# Side-chain substitutions in a nanobody against a Streptomyces LexA-type domain

The target was a LexA repressor DNA-binding domain-containing protein from an unclassified Streptomyces.

Target sequence: MSADGPRYLTDRQEQIAKVIVEWTDLYGYPPTVREIGAAVGLRSPATVAHHLQIMESKGVLSRVPGRHRSYQVHRL

Starting nanobody (VHH): QLQLVESGGGLVQAGGSLRLSCTASGSTGAMGWFRQGPGKEREFVAYISSDGGFTYYADSVKGRFTISRDNAKNTLYLQMNSLKSEDTAVYYCAAATRPYSGDRVWGKGTRVTVSS

Modelled complex:
Amino acid sequence: MSADGPRYLTDRQEQIAKVIVEWTDLYGYPPTVREIGAAVGLRSPATVAHHLQIMESKGVLSRVPGRHRSYQVHRL
Amino acid sequence: QLQLVESGGGLVQAGGSLRLSCTASGSTGAMGWFRQGPGKEREFVAYISSDGGFTYYADSVKGRFTISRDNAKNTLYLQMNSLKSEDTAVYYCAAATRPYSGDRVWGKGTRVTVSS
């Protein structure tokens, strides 16, 4: 990730990215949408998914469609 | 090499409280508590982000356990309230070492026994 890193994300999206990276480091696999929401205090899976879609469109993360534990934040 | 040492385990009556500590030999990323009960697989208990700003709990302990950390002391805590016999386990501290590495370190564990 070049100049598009955390400075182009909202505060909420930066929190989500941090959770995904740090959770994956500790657990050995990424969190689900529900687990991301619980960790950052968002109750609606749709709200979390919306943030993840925006972050994906910016190239900050990727996923494998149809897999619940596939969000990967890209290393700079 | 990063080392983790747990303490605070012991015998406590149901309904009681214990506070576990885990001291790391250096700075860490995210940290967590896991536990392994008799004849069971190790299971997740609680997670805390590297700066302490985000936490997550297993459903079985939510509302009863509180994870926290003091980064100035490289120490992770687990406050365990309203203990039940089902909480009997060896509790393990875990820490991520470097971002994106997937490497983590485990402590040797501290035993918690909850009697009725």

The site lay mostly on helices, spanning target Gln15 to Tyr27 and Glu35 to Val40. It offered charged side chains, including Lys18, Glu22 and Asp25, alongside the nonpolar or aromatic Val19, Val21, Trp23, Leu26 and Tyr27. In the starting complex, binder Asp51 formed a salt bridge with target Lys18, while binder Phe44 and Tyr47 rested against target Tyr27.

All structures and binding outcomes described here came from computation, not measurement. Residues are numbered sequentially along each chain, without an antibody numbering scheme. Every substitution was in the binder, and each mutant was compared with its parent, the best design up to that point.

## A30I and R104I

Isoleucine replaced binder Ala30, which lay against target Glu22, and binder Arg104, which touched target Leu26 and hydrogen-bonded to the backbone of Leu26 and Tyr27. Predicted binding was weaker, so the starting design remained the parent. The mutant could not be placed reliably. An isoleucine side chain cannot donate hydrogen bonds, a plausible cost at 104, although added bulk at 30 may also have mattered.

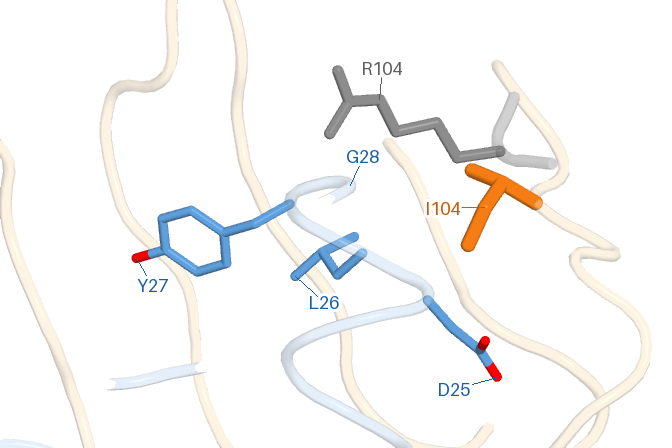
R104I near target Leu26 and Tyr27, with the old side chain in gray, the new one in orange and target residues in blue. These views use one predicted model apiece and draw its polar contacts as dashes; the text follows the consensus of the predictions, so the two can differ.

## A30F and A96D

Binder Ala30, against target Glu22, became phenylalanine, and binder Ala96, against target Asp25, became aspartate. This mutant ranked worse, and its position on the target was uncertain. The ring may have needed too much room, or the new carboxylate may have repelled Asp25.

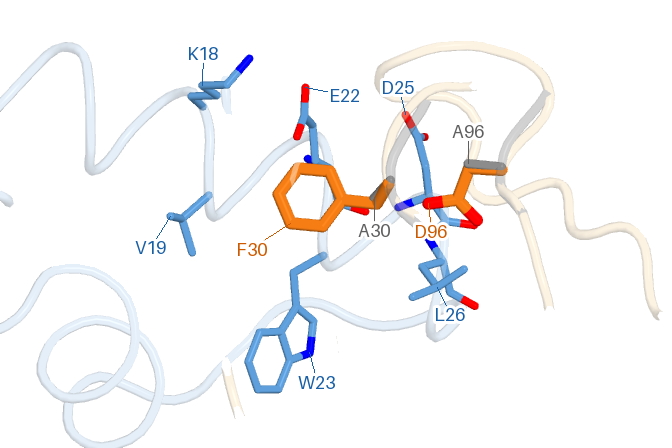
A30F and A96D overlaid on the parent's pose, near target Glu22 and Asp25.

## S50Y and R104L

Binder Ser50, which hydrogen-bonded to target Lys18 and Glu22, became tyrosine, while leucine replaced binder Arg104 at the backbone of target Leu26 and Tyr27. The pair came out behind in the prediction, without a dependable model of the complex. Either substitution could have removed hydrogen bonds: leucine has no polar tip, and tyrosine holds its hydroxyl much farther out than serine.

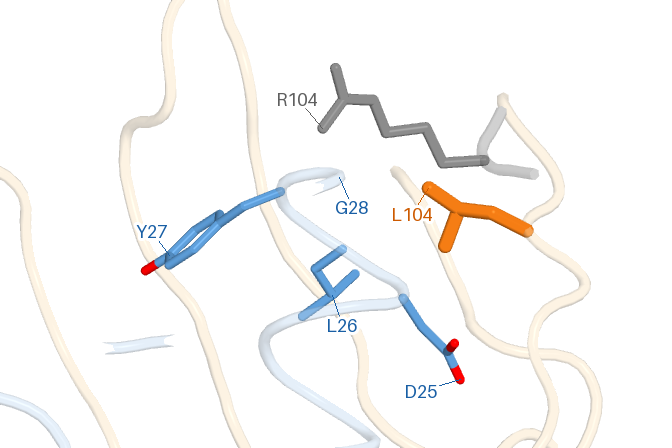
R104L beside target Leu26 and Tyr27.

## G32Y and S50N

Tyrosine replaced binder Gly32, which grazed target Leu26, and asparagine replaced binder Ser50, the partner of target Lys18 and Glu22. The result was a poorer predicted binder whose contacts could not be assigned. Both residues grew, so crowding was one possible cause. Asparagine can form hydrogen bonds, but with a different geometry from serine.

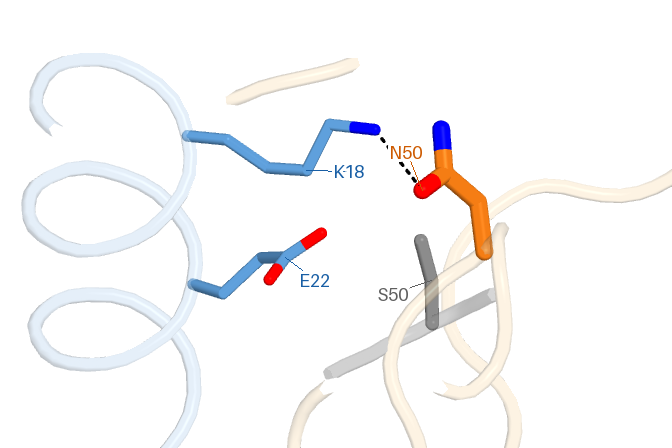
S50N with target Lys18 and Glu22.

## Y100K and G102K

Binder Tyr100 lay against target Val21 and Arg75, with its backbone hydrogen-bonded to target Asp25, which binder Gly102 only brushed. When both binder residues became lysine, predicted binding weakened and no clear arrangement emerged. Positive charge might seem suited to Asp25, but any benefit may have been outweighed by losing the ring or approaching the positive Arg75.

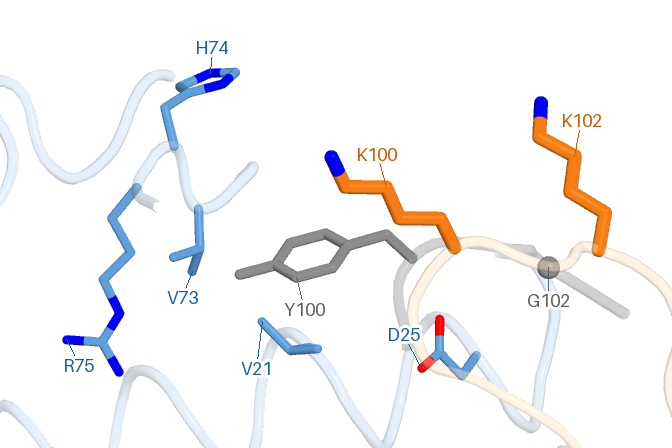
Y100K and G102K near target Val21, Asp25 and Arg75.

## A94W and Y100F

Binder Ala94, in marginal contact with target Leu26, became tryptophan, and binder Tyr100, beside target Val21, Asp25 and Arg75, became phenylalanine. The mutant ranked worse and gave no trustworthy geometry. Fitting tryptophan into an alanine's space was the more drastic change, but loss of the tyrosine hydroxyl could not be excluded as the cause.

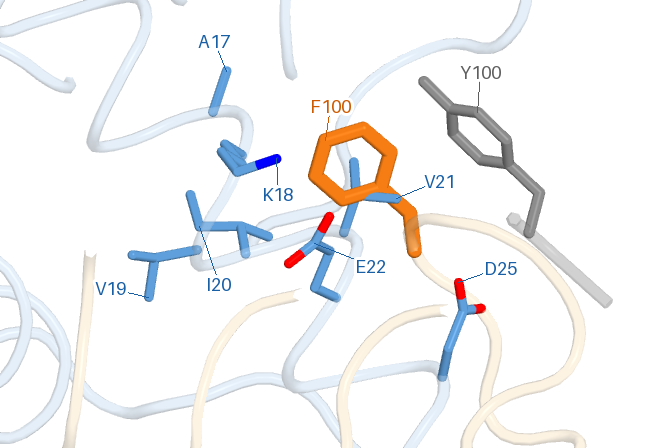
Y100F superimposed on the parent's pose, with target Val21, Glu22 and Asp25.

## P99L

Leucine replaced binder Pro99, which only skimmed target Asp25. This single substitution came out behind in the prediction, leaving the starting design as the parent. No reliable contacts were available to explain why. A branched, nonpolar side chain may have been a poor match for a position near a carboxylate.

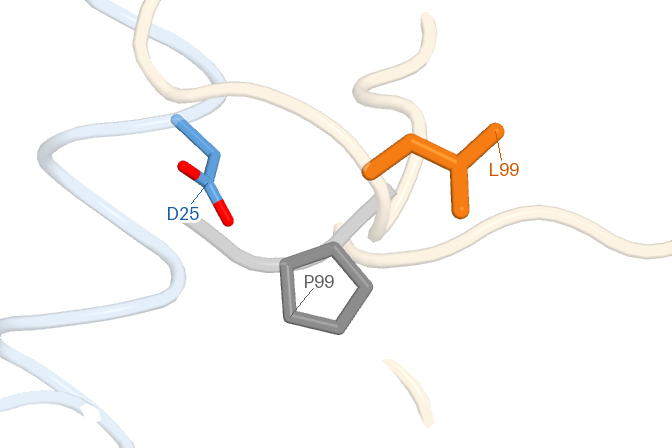
P99L laid onto the parent's pose beside target Asp25.

## G53D and F54L

Binder Gly53, which had no consistent target contact, became aspartate. Binder Phe54, seated against target Gln15, Lys18, Val19 and Val40, became leucine. Predicted binding was stronger, and this mutant became the parent.

Leu54 kept the same neighbors and Asp53 lightly touched target Lys18, although binder Ser50 lost its hydrogen bond to that lysine. Extra negative charge near Lys18 may have helped, or leucine may have fitted more comfortably. With both changed together, neither could be given the credit.

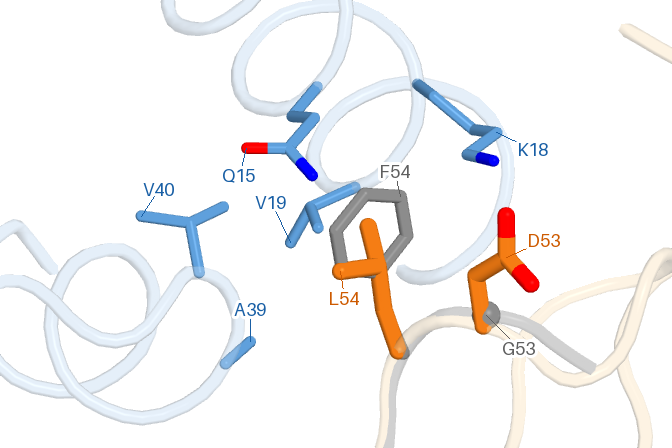
F54L and G53D with target Gln15, Lys18, Val19 and Val40.

## D53G and P99R

Binder Asp53, just touching target Lys18, reverted to glycine, while arginine replaced binder Pro99, then at the fringe of target Asp25 and Arg75. The mutant was a poorer predicted binder, and its placement was unresolved. Removing an acid near Lys18 was a possible cost, but the arginine's effect could not be separated from it.

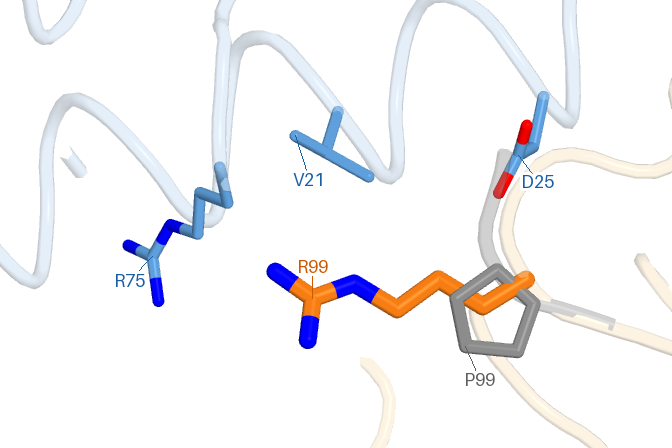
P99R near target Val21, Asp25 and Arg75.

## Y56W and Y100R

Tryptophan replaced binder Tyr56, which nestled against target Trp23, Glu35 and Ala38. Arginine replaced binder Tyr100 beside target Val21, Asp25 and Arg75. The combination ranked worse, with no convincing model of the interface. The larger ring may have fitted poorly at 56, or Arg100 may have been repelled by target Arg75.

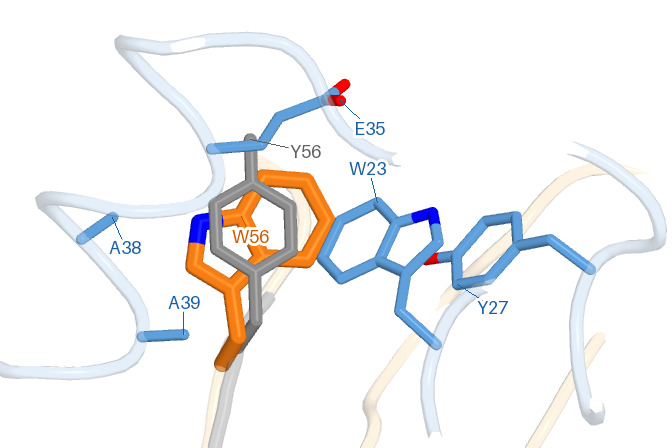
Y56W among target Trp23, Glu35 and Ala38.

## Y100T and S101K

Binder Tyr100 and Ser101 became threonine and lysine, respectively. Both had hydrogen-bonded through their backbones to target Asp25, and the tyrosine had also contacted target Val21 and Arg75. Predicted binding was far weaker, and the new contacts could not be established. Backbone bonds can survive a substitution if the loop keeps its shape, so this pair may have disturbed the loop as well as removing the ring.

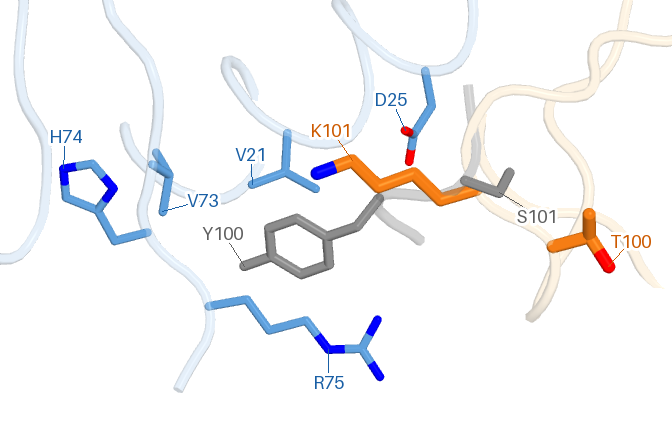
Y100T and S101K overlaid on the parent's pose, near target Val21, Asp25 and Arg75.

## R104Y

Binder Arg104, hydrogen-bonded to the backbone of target Leu26 and Tyr27, was changed alone to tyrosine. The mutant came out far behind in the prediction. Although it could not be positioned with confidence, the loss was attributable to this one substitution. Arginine's flexible chain and guanidinium group suit backbone carbonyls, and a rigid phenol probably could not reproduce that arrangement.

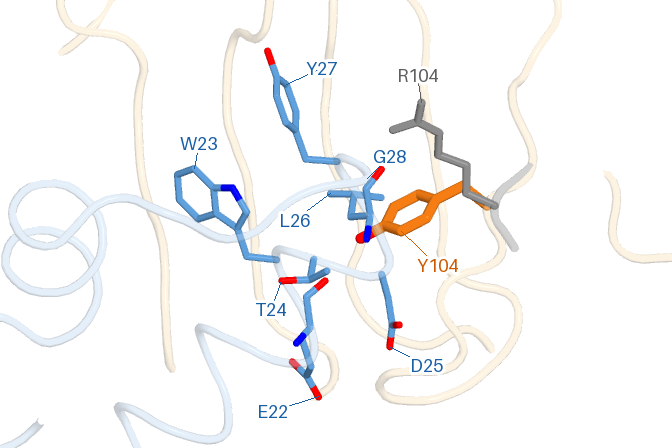
R104Y superimposed on the parent's pose, beside target Leu26, Tyr27 and Gly28.

## R98Y

Tyrosine replaced binder Arg98, which made only glancing contact with target Asp25. The mutant ranked worse, and the parent was again retained. The model was too uncertain for contacts to explain the result, though the arginine might have supplied longer-range attraction to the acidic part of the site.

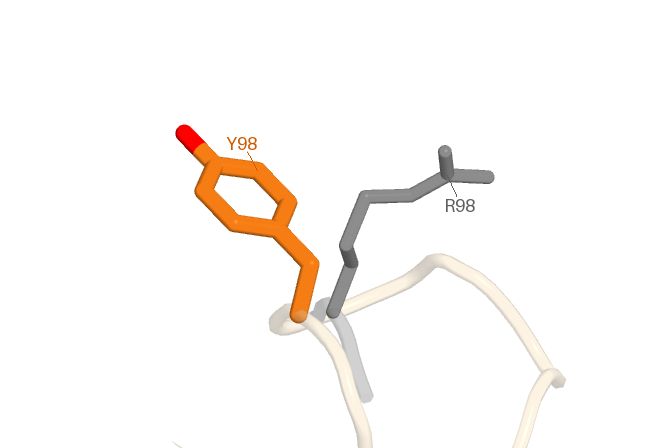
R98Y, with no target residue close enough to be drawn.

## Y47F

Binder Tyr47, which in this parent lay against target Trp23 and Leu26, became phenylalanine. This gave a better predicted binder, and the substitution was carried forward.

Phe47 kept those neighbors and also reached target Glu22 and Tyr27, while binder Ser101 lost its backbone hydrogen bond to target Asp25. The only chemical change was removal of a hydroxyl, which probably let the ring settle more closely onto this largely hydrophobic patch.

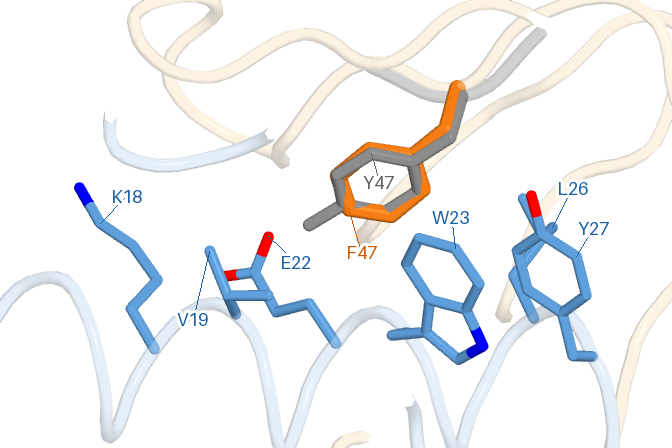
Y47F with target Glu22, Trp23, Leu26 and Tyr27.

## D53E and R104M

Binder Asp53, by now in a salt bridge with target Lys18, became glutamate. Methionine replaced binder Arg104 at the backbone of target Leu26 and Tyr27. Predicted binding weakened, and neither substitution was kept.

Glu53 made no persistent target contact, and Met104 touched Leu26 without hydrogen bonding. Either loss could explain the outcome. Keeping the charge at 53 and a long, flexible chain at 104 was not enough to preserve the polar interactions.

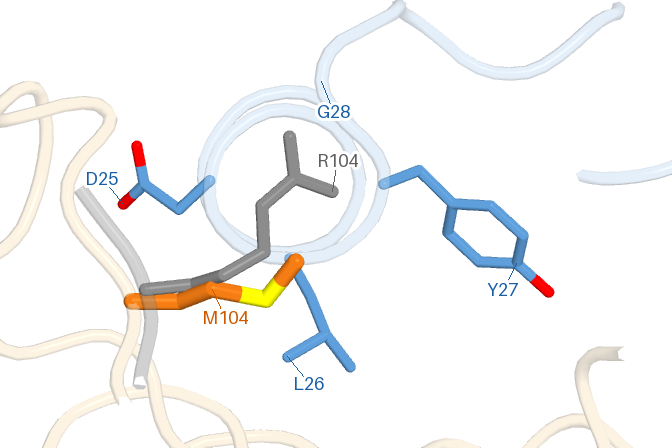
R104M next to target Leu26 and Tyr27.

## L54D and P99R

Aspartate replaced binder Leu54, which contacted target Gln15, Lys18 and Val19, and arginine replaced binder Pro99, which grazed target Asp25. The pair came out ahead in the prediction and became the parent.

Asp54 stayed against Gln15 and Val19 while forming a hydrogen bond to Gln15 and a salt bridge with Lys18. Binder Arg99 lay on target Val21, and binder Asp51 gained packing against Lys18. Position 54 had looked like a hydrophobic contact, but its neighbors included an amide and an amine, both good partners for a carboxylate. P99R had earlier ranked worse alongside removal of an acid, which suggested that charge near Lys18 mattered, though neither substitution was tested alone.

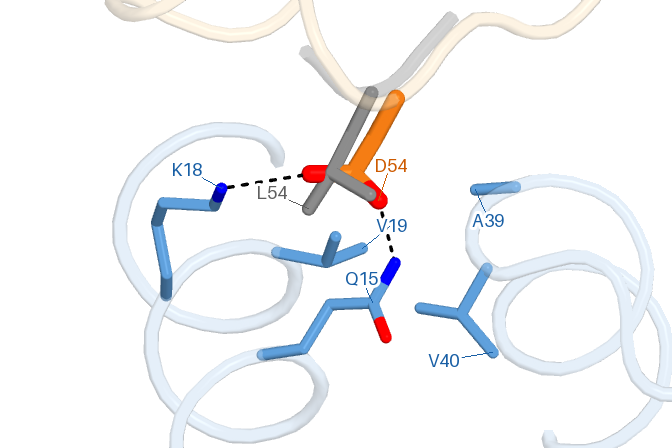
L54D with target Gln15, Lys18 and Val19.

## A30R and Y100F

Binder Ala30, against target Glu22, became arginine. Binder Tyr100, touching target Val21 and backbone-bonded to target Asp25, became phenylalanine. The mutant ranked far worse, and its orientation was uncertain. Arginine could in principle pair with Glu22, but may have lacked room, as isoleucine and phenylalanine may have before. The missing hydroxyl at 100 remained another explanation.

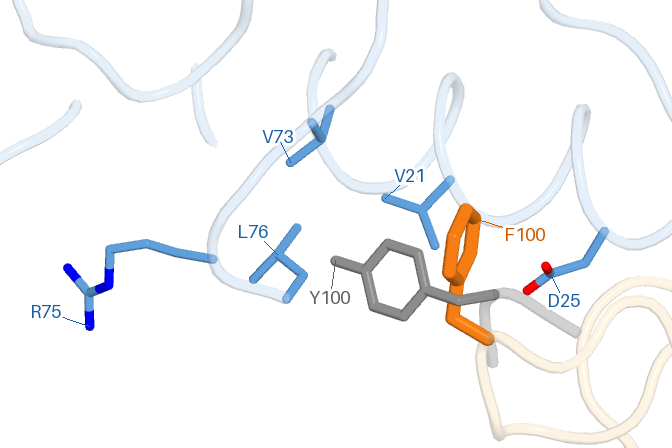
Y100F laid onto the parent's pose, near target Val21, Asp25 and Arg75.

## G29Y and R104N

Tyrosine replaced binder Gly29, which had no regular target contact, and asparagine replaced binder Arg104, the partner of the target's Leu26 and Tyr27 backbone. The result was a poorer predicted binder.

Tyr29 found no steady partner, and Asn104 bonded to Leu26 but not Tyr27. Binder Arg99 also shifted from target Val21 to Glu22. The shorter, neutral amide probably replaced only part of arginine's role, though an effect of Tyr29 was not ruled out.

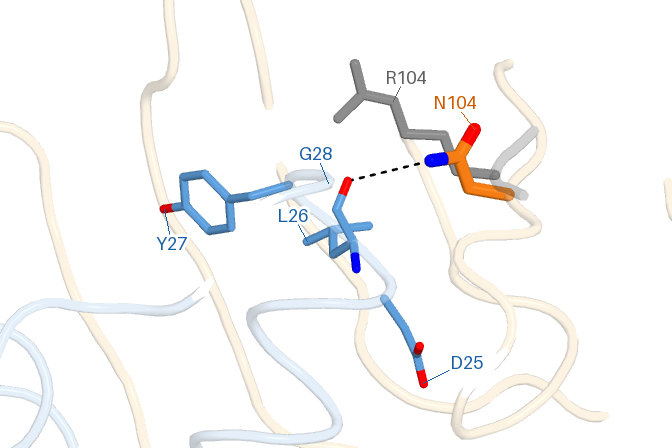
R104N beside target Leu26 and Tyr27.

## S49N and D51Y

Binder Ser49, in faint contact with target Lys18 and Glu22, became asparagine. Binder Asp51, which lay against Lys18 and formed a salt bridge with it, became tyrosine. Predicted binding was far weaker, so the parent stood. The new interface could not be modelled reliably. Losing the salt bridge was a likely cause, perhaps compounded by crowding from either larger residue.

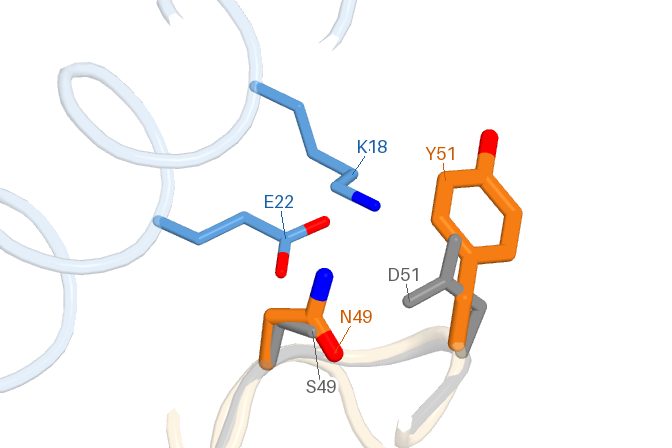
S49N and D51Y overlaid on the parent's pose, with target Lys18 and Glu22.

## The final design and what the target favored

The best design was the mutant made by L54D and P99R. Relative to the start it carried Y47F, G53D, F54D and P99R, and it ranked far better, with a moderately confident predicted interface.

Final nanobody: QLQLVESGGGLVQAGGSLRLSCTASGSTGAMGWFRQGPGKEREFVAFISSDGDDTYYADSVKGRFTISRDNAKNTLYLQMNSLKSEDTAVYYCAAATRRYSGDRVWGKGTRVTVSS

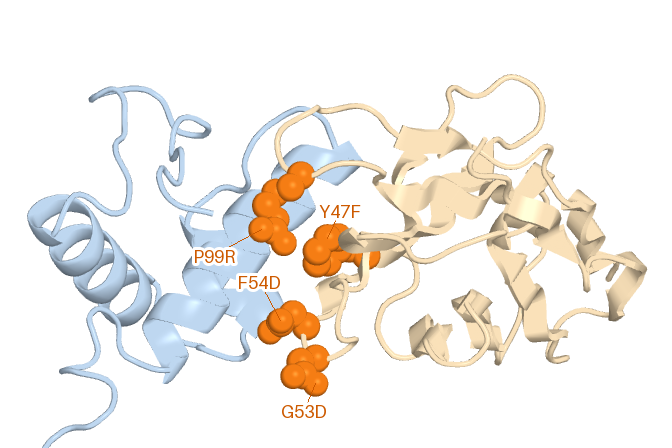
The final complex, with the target in pale blue, the binder in pale orange and side chains that differ from the start as orange spheres.

The predictions favored short acidic side chains around target Lys18. Binder Asp51 and Asp54 formed the final salt bridges, with Asp54 also bonding to target Gln15. Binder Asp53 was retained nearby, although its direct contact varied between models, and binder Ser50 supplied hydrogen bonding to target Glu22.

Around target Trp23, Leu26 and Tyr27, the favored design presented aromatic rings at binder positions 44, 47 and 56, with phenylalanine preferred to tyrosine at 47. The backbone of Leu26 and Tyr27 was best served by binder Arg104, a long hydrogen-bond donor. Binder Arg99 and Tyr100 covered target Val21, while the small binder residues Ala30 and Ala96 sat against target Glu22 and Asp25, respectively.

The predictions disfavored every mutant that replaced binder Arg104 or Tyr100, removed an acid near target Lys18, or enlarged binder positions 30, 32, 49, 50, 56, 94 or 96. Most of those warnings came from paired substitutions and were therefore tentative. The direct evidence was against P99L, R98Y and, most strongly, R104Y.